# Fitting a nanobody to a thioesterase-like protein

A helical glutamate, faced by a cluster of polar nanobody side chains, is the landmark of this binding site. The site also includes a methionine-rich patch and a helix near the end of the chain. The target is a fluoroacetyl-CoA-specific thioesterase-like domain-containing protein from Eubacteriales, and the binder is a 120-residue nanobody.

Target sequence: MEPGMTHTMSMTVEPQMTASSMKSGALAVFATPIMIAMMENVCMECVAPSLPEGQSTVGTLVNVTHEAPTPVGAEVRFSCTLREVDRRRLVFDVVAEDGMGVIGRGIHERFIVDSEKFEQKCRERGM

Starting nanobody: QVQLQESGGGSVQAGGSLRLSCVASGSSISDYQMDWYRQAPGKQRELVAGILIGGIRFYGDFVKGRFTISRDNAKNTVYLQMDSLKPEDTAVYYCAAVDKKILGLGKHYWGHGTQVTVSS

A model of the two together, with the target as the first chain:
Amino acid sequence: MEPGMTHTMSMTVEPQMTASSMKSGALAVFATPIMIAMMENVCMECVAPSLPEGQSTVGTLVNVTHEAPTPVGAEVRFSCTLREVDRRRLVFDVVAEDGMGVIGRGIHERFIVDSEKFEQKCRERGM
Amino acid sequence: QVQLQESGGGSVQAGGSLRLSCVASGSSISDYQMDWYRQAPGKQRELVAGILIGGIRFYGDFVKGRFTISRDNAKNTVYLQMDSLKPEDTAVYYCAAVDKKILGLGKHYWGHGTQVTVSS
Repeated sequence: MEPGMTHTMSMTVEPQMTASSMKSGALAVFATPIMIAMMENVCMECVAPSLPEGQSTVGTLVNVTHEAPTPVGAEVRFSCTLREVDRRRLVFDVVAEDGMGVIGRGIHERFIVDSEKFEQKCRERGM
Repeated sequence: QVQLQESGGGSVQAGGSLRLSCVASGSSISDYQMDWYRQAPGKQRELVAGILIGGIRFYGDFVKGRFTISRDNAKNTVYLQMDSLKPEDTAVYYCAAVDKKILGLGKHYWGHGTQVTVSS
């Protein structure tokens, strides 16, 4: 994997995906937590095919703005660009867009881990 | 650990339809994000569609409304309905289960793939 890699995916906003339905706000518009989840997902999937077997990434930073409301029924496109690879640290530029333009953007960071070792350390935490 | 078996591939003429199935064993698919990927000869594997644990569906740009992902938790099966098929859809199609339970860890479990061939 190398800087400059890109990935894109799209979804349609459904009634259960609104701020009011997610209890993250009072309005029936595309919920910020779902936008963030999809921003993470597009970044994760961008690099997953390039990882050796047994490796995965975990999210370590989300620094994004949600800049415009999107109604139920609208399509949202998520895109990312892998900006930096520093050993196991990955830095992405991420953008969400609807039919009217950019609705959110910012930075997402992920860290490459050995999947089984990471899971084992999580299970052992607090023991 | 979840194990995945794809089926439903085959040969079809352009404009036709196919329905792929991915049967899971060892775990419930309701606990995973489920994806379909494809890989054509000489190309990198690319996302076709996915469905999150909560049911949110997403698609690669090339799909353009032609494919639909769904799942049936009672049958522990994920489907890819492929309509309006084109020769450029010719590829091996892979099912994947993505375990995100720990800090969004995207651990992928891959199926073995099923061949789809679309002739003009």

Numbering is sequential along each chain and follows no antibody scheme. The landmark is target E45, met by binder Q33, D35, Y37 and H108. The binder's CDR2 loop covers the methionine patch, while CDR3 reaches target F118 and E119. All structures and binding changes here are computed, and none has been confirmed by measurement.

## 1. L103R

Assuming the binder acquires L103R, the complex is predicted to be more stable than with the starting design. In CDR3, leucine rests against target F118, whereas arginine only grazes it. Elsewhere, binder Y37 settles against target E45. These contacts do not clearly explain the gain, but the mutation is carried forward.

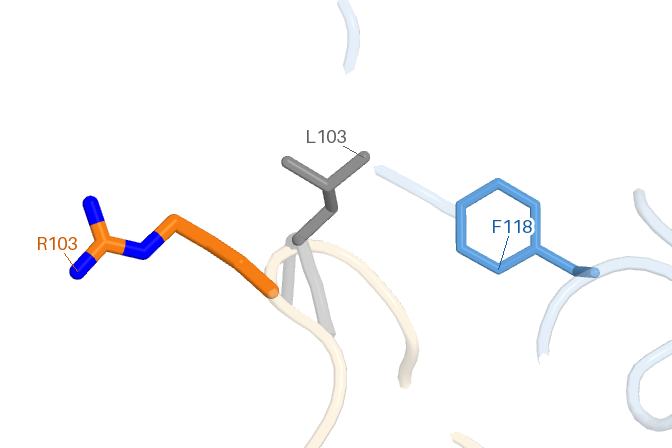
L103R beside target F118, with the old side chain gray, the new one orange and the target blue. In every panel, a dashed line is a polar contact in that particular model; only those that persist from model to model count as bonds in the text.

## 2. G104L

With G104L, predicted binding weakens sharply. The backbone of this CDR3 glycine hydrogen-bonds to target R110 and to the backbone of target G59. The mutant cannot be placed reliably on the target, so its contacts are unknown. Such a close backbone approach may leave little room for leucine. Glycine stays.

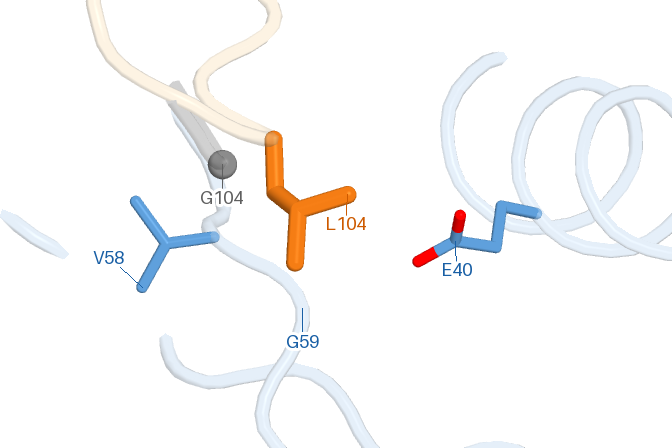
G104L with target E40, V58 and G59.

## 3. K107R

Relative to the best design so far, K107R is expected to bind better. The CDR3 lysine lies against target S115 and forms a salt bridge with target E119. Arginine preserves these contacts and also pairs with target E116, probably because its broad, charged tip can span neighbouring carboxylates. The mutation is kept.

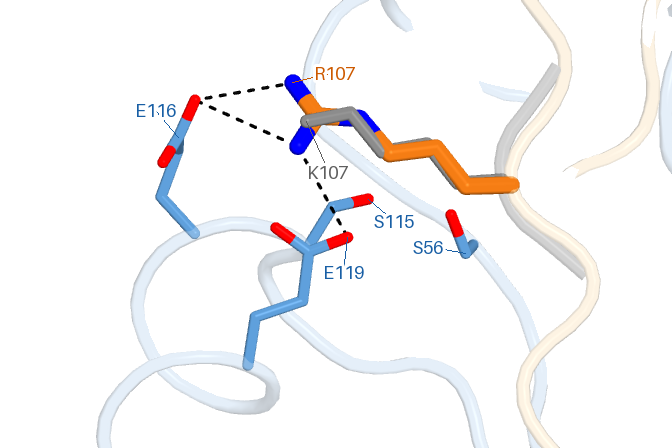
K107R with target S56, S115, E116 and E119.

## 4. R107L

If the binder takes on R107L, the modelled complex becomes less stable. Leucine touches target G54 and S115 but gives up the salt bridges to E116 and E119, and binder L105 loses contact with target F118. Together with the previous mutant, this suggests that charge pairing matters here. Arginine remains.

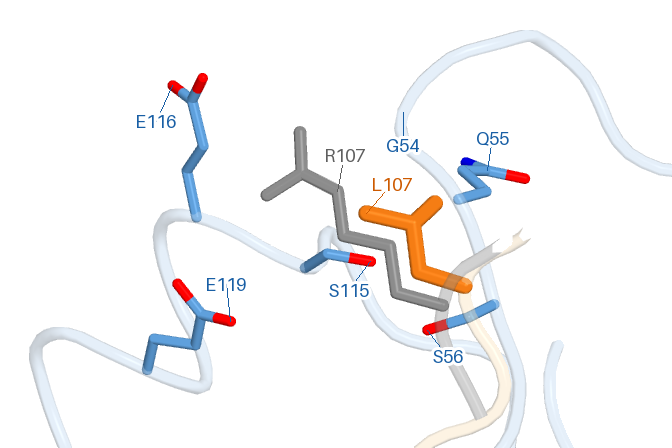
R107L with target G54, Q55, S56, S115, E116 and E119.

## 5. I56W

With I56W, computed binding holds about steady. The CDR2 isoleucine nestles among target M11, M17 and I34, and tryptophan trades the M11 contact for M22. The patch seems to accept a larger hydrophobic group without rewarding it, so the design keeps isoleucine.

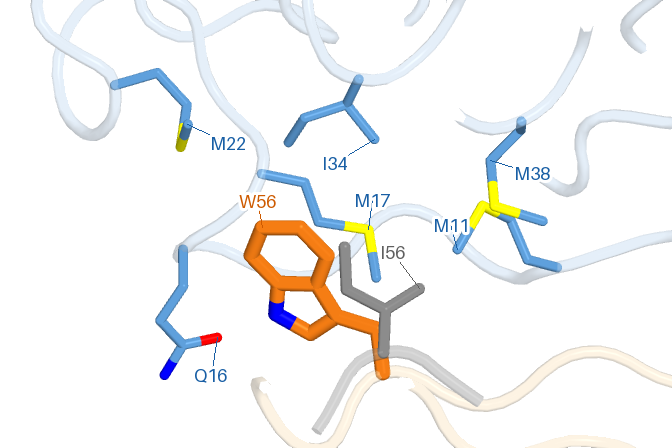
I56W with target M11, Q16, M17, M22, I34 and M38.

## 6. Y59I

Compared with the best design so far, Y59I is predicted to bind about equally well. Either residue at this CDR2 position makes a backbone-to-backbone hydrogen bond with target S10. That bond does not involve the side chain, which likely explains the tolerance. The mutation is not adopted.

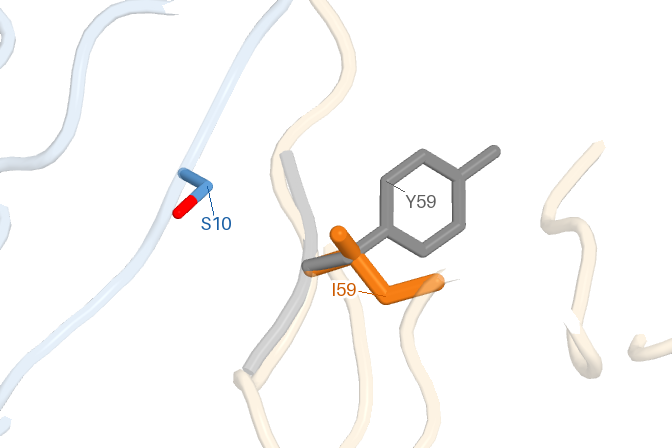
Y59I with target S10.

## 7. D35Y

Should the binder acquire D35Y, the complex is expected to be less stable. The CDR1 aspartate holds a negative charge close to target E45. Tyrosine removes that repulsion, leans on E45 and hydrogen-bonds to both it and target N41, while binder D61 gains a bond to target S10.

However, binder Q33 loses its hydrogen bonds to target N41 and E45, and binder K100 loses its bond to N41. The ring may displace more than it contributes, and the mutation is dropped.

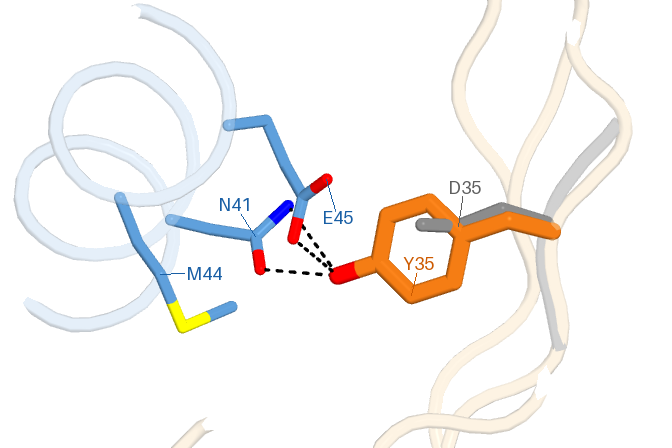
D35Y with target N41, M44 and E45.

## 8. I56Q

With I56Q, modelled binding falls steeply. Glutamine still touches target M11, M17 and I34, but a polar amide is probably costly to bury there. That reading also fits the tolerance for tryptophan. Farther away, binder Y37 and H108 lose contact with target P49 and A48, respectively, and binder G106 loses its backbone bond to target T57. Isoleucine stays.

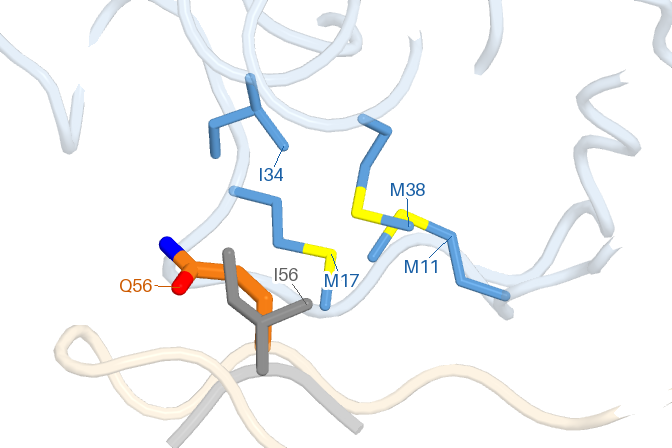
I56Q with target M11, M17, I34 and M38.

## 9. G106Y

Against the best design so far, G106Y is predicted to bind far worse. This CDR3 glycine pairs with the backbone of target T57. Tyrosine instead makes a backbone hydrogen bond with target S56, bonds to target E40 and presses against E40 and M44.

Meanwhile, binder V98, Y37 and K100 lose their respective contacts with target M44, P49 and N41. The added bulk appears to push the loop out of place, so glycine is retained.

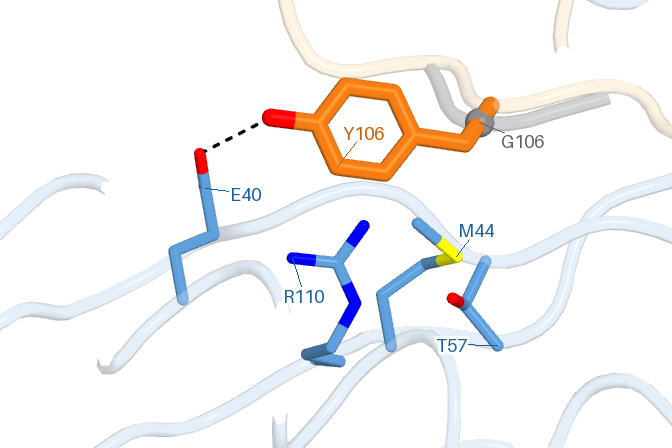
G106Y with target E40, M44, T57 and R110.

## 10. L105F

Once the binder carries L105F, the computed complex is more stable. In the best design so far, this CDR3 leucine contacts target S56, F118 and E119. Phenylalanine keeps those and also reaches target V58, V113 and S115. Its ring seems to fill the space between strands and helix more completely. The mutation is carried forward.

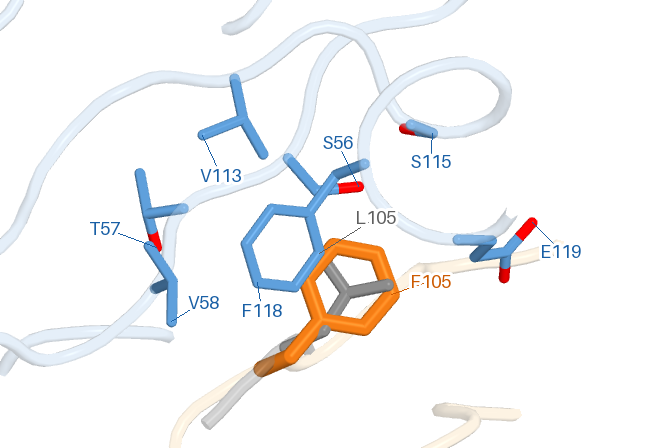
L105F with target S56, T57, V58, V113, S115, F118 and E119.

## 11. G104D

With G104D, binding is predicted to weaken. Aspartate preserves glycine's backbone bonds to target G59 and R110, adds a salt bridge to R110 and touches target E40 and G59. It also brings a negative charge close to E40. Since uncharged leucine fares badly too, crowding is a plausible shared cause, perhaps softened here by the salt bridge. Glycine stays.

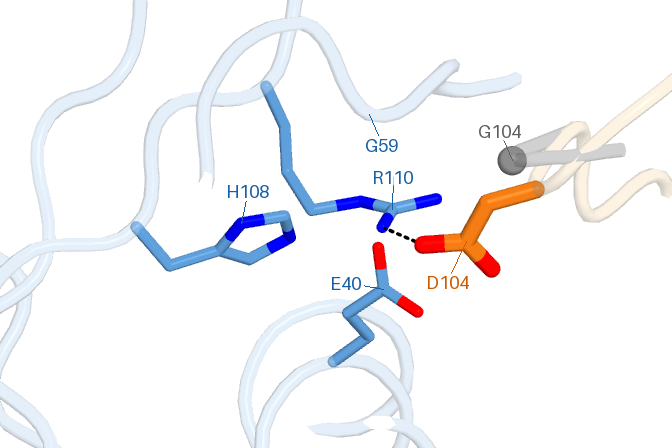
G104D with target E40, G59, H108 and R110.

## 12. D35N

Relative to the best design so far, D35N is expected to bind more tightly. Asparagine replaces the repulsion from target E45 with a hydrogen bond. Binder H108 and W110 gain packing against target E45 and P49, respectively, although binder K100 loses its bond to target N41.

Unlike tyrosine, asparagine removes the charge with almost no change in size, which probably lets binder Q33 keep its bonds. The mutation is kept.

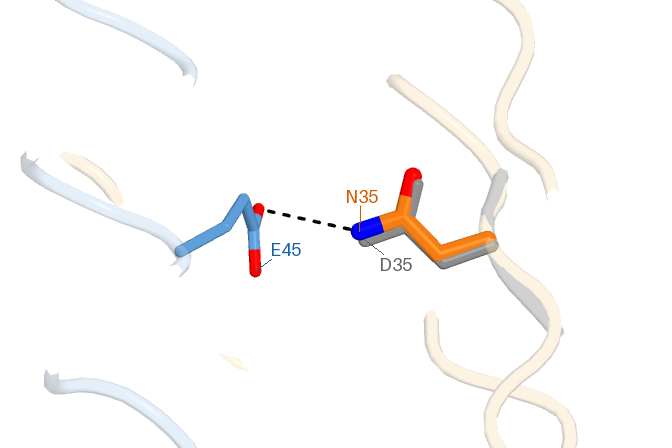
D35N with target E45.

## 13. I102L

Assuming the binder acquires I102L, the predicted complex is less stable. Both isomers at this CDR3 position contact target F118, E119 and C122, so the local contacts do not explain the decline. Elsewhere, target E45 loses its hydrogen bond from binder Q33 and its packing with binder H108, and binder R45 leaves target P49. Altered branching may shift how the nanobody sits. Isoleucine remains.

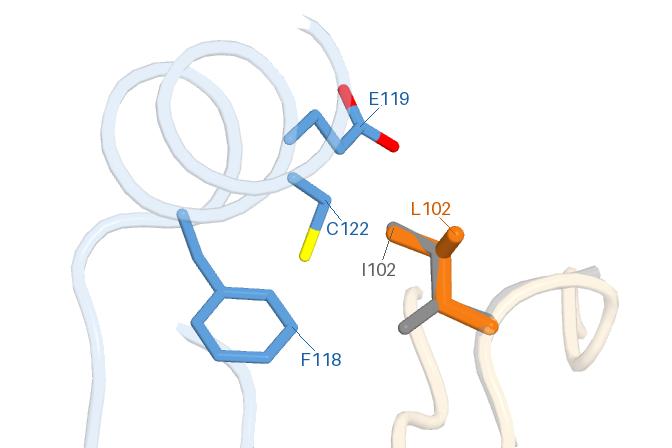
I102L with target F118, E119 and C122.

## 14. F105A

With F105A, computed binding weakens greatly. Of the broad surface that phenylalanine covers, alanine reaches only target F118. Binder Q33 loses its bond to target E45, and binder Y37 and R45 part from target P49. New contacts from binder D61 and K100 to target T8 and M44 do not compensate. The trend from alanine through leucine to phenylalanine suggests that filling this space matters, and phenylalanine stays.

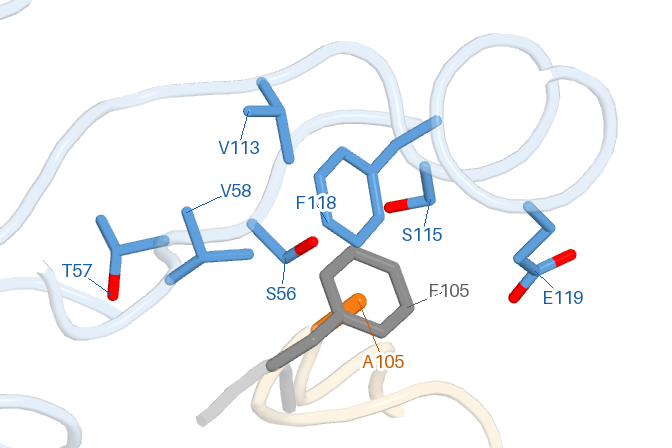
F105A with target S56, T57, V58, V113, S115, F118 and E119.

## 15. Q33N

Set beside the best design so far, Q33N is predicted to bind much the same. The CDR1 glutamine hydrogen-bonds to target N41 and E45, while the shorter asparagine only brushes N41. The loss may be offset elsewhere, as binder Y37 bonds to the backbone of target E45 and binder K100 forms a salt bridge with target E40. Glutamine is retained.

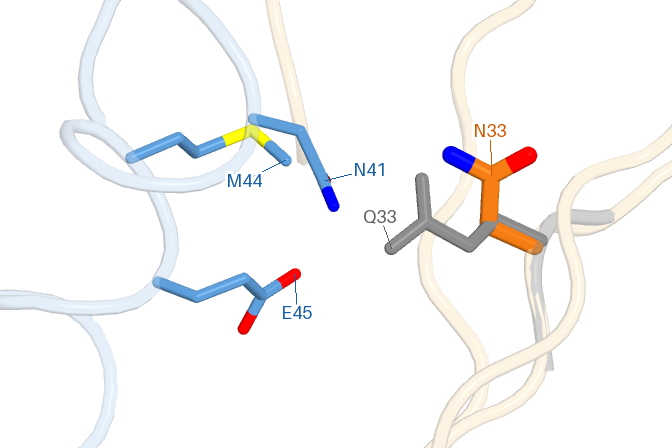
Q33N with target N41, M44 and E45.

## 16. N35H

If the binder takes on N35H, the modelled complex is much less stable. Histidine keeps the hydrogen bond to target E45 and also rests against it. Yet binder Q33 loses its own bond to E45, and binder V98 separates from target M44. As with tyrosine, a ring here seems to disturb its neighbours. Asparagine stays.

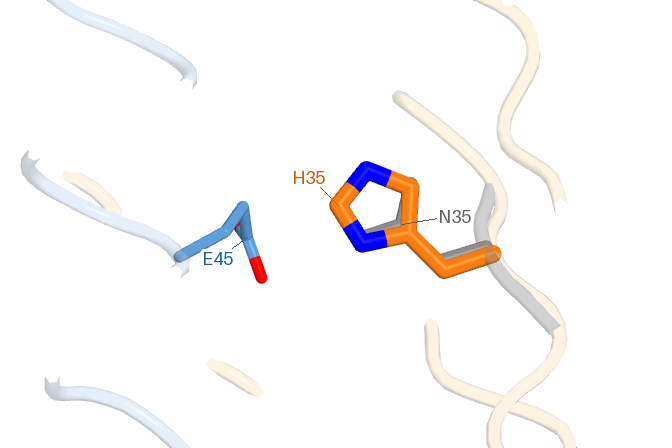
N35H with target E45.

## The resulting design

The best design overall is D35N+L103R+L105F+K107R. It is predicted to bind far better than the starting nanobody, and its interface is modelled with confidence.

Final sequence: QVQLQESGGGSVQAGGSLRLSCVASGSSISDYQMNWYRQAPGKQRELVAGILIGGIRFYGDFVKGRFTISRDNAKNTVYLQMDSLKPEDTAVYYCAAVDKKIRGFGRHYWGHGTQVTVSS

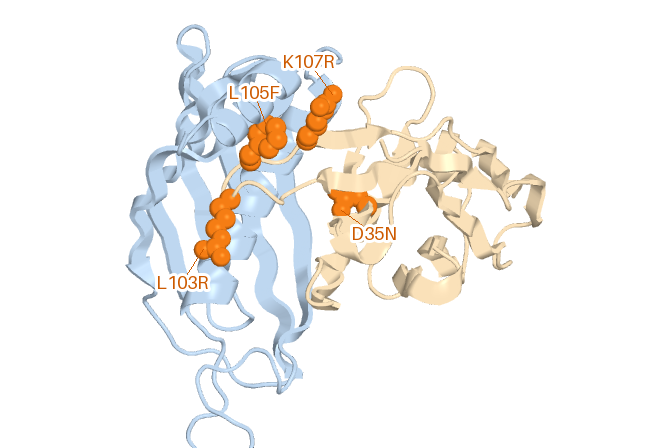
The whole final complex, with the target pale blue, the binder pale orange and the side chains that differ from the start as orange spheres.

## What this target wants from a binder

In CDR3, the predictions favor phenylalanine at binder position 105 to fill the space around target V58, V113 and F118, and arginine at 107 to pair with target E116 and E119. They prefer glycine at 104 and 106, where the loop bonds to the target's backbone. They also favor isoleucine at 102 and arginine at 103 over leucine, for less clear reasons.

Facing target E45, they favor a compact, neutral hydrogen-bond donor at binder position 35, alongside binder Q33, Y37 and H108. Over the methionine patch, binder position 56 does best with a hydrophobic side chain, while nearby 59 bonds through its backbone and accepts tyrosine or isoleucine.

The changes to avoid, by these predictions, are a negative charge or ring at 35, a polar amide at 56, added bulk at 104 or 106, a small residue at 105 and loss of the positive charge at 107.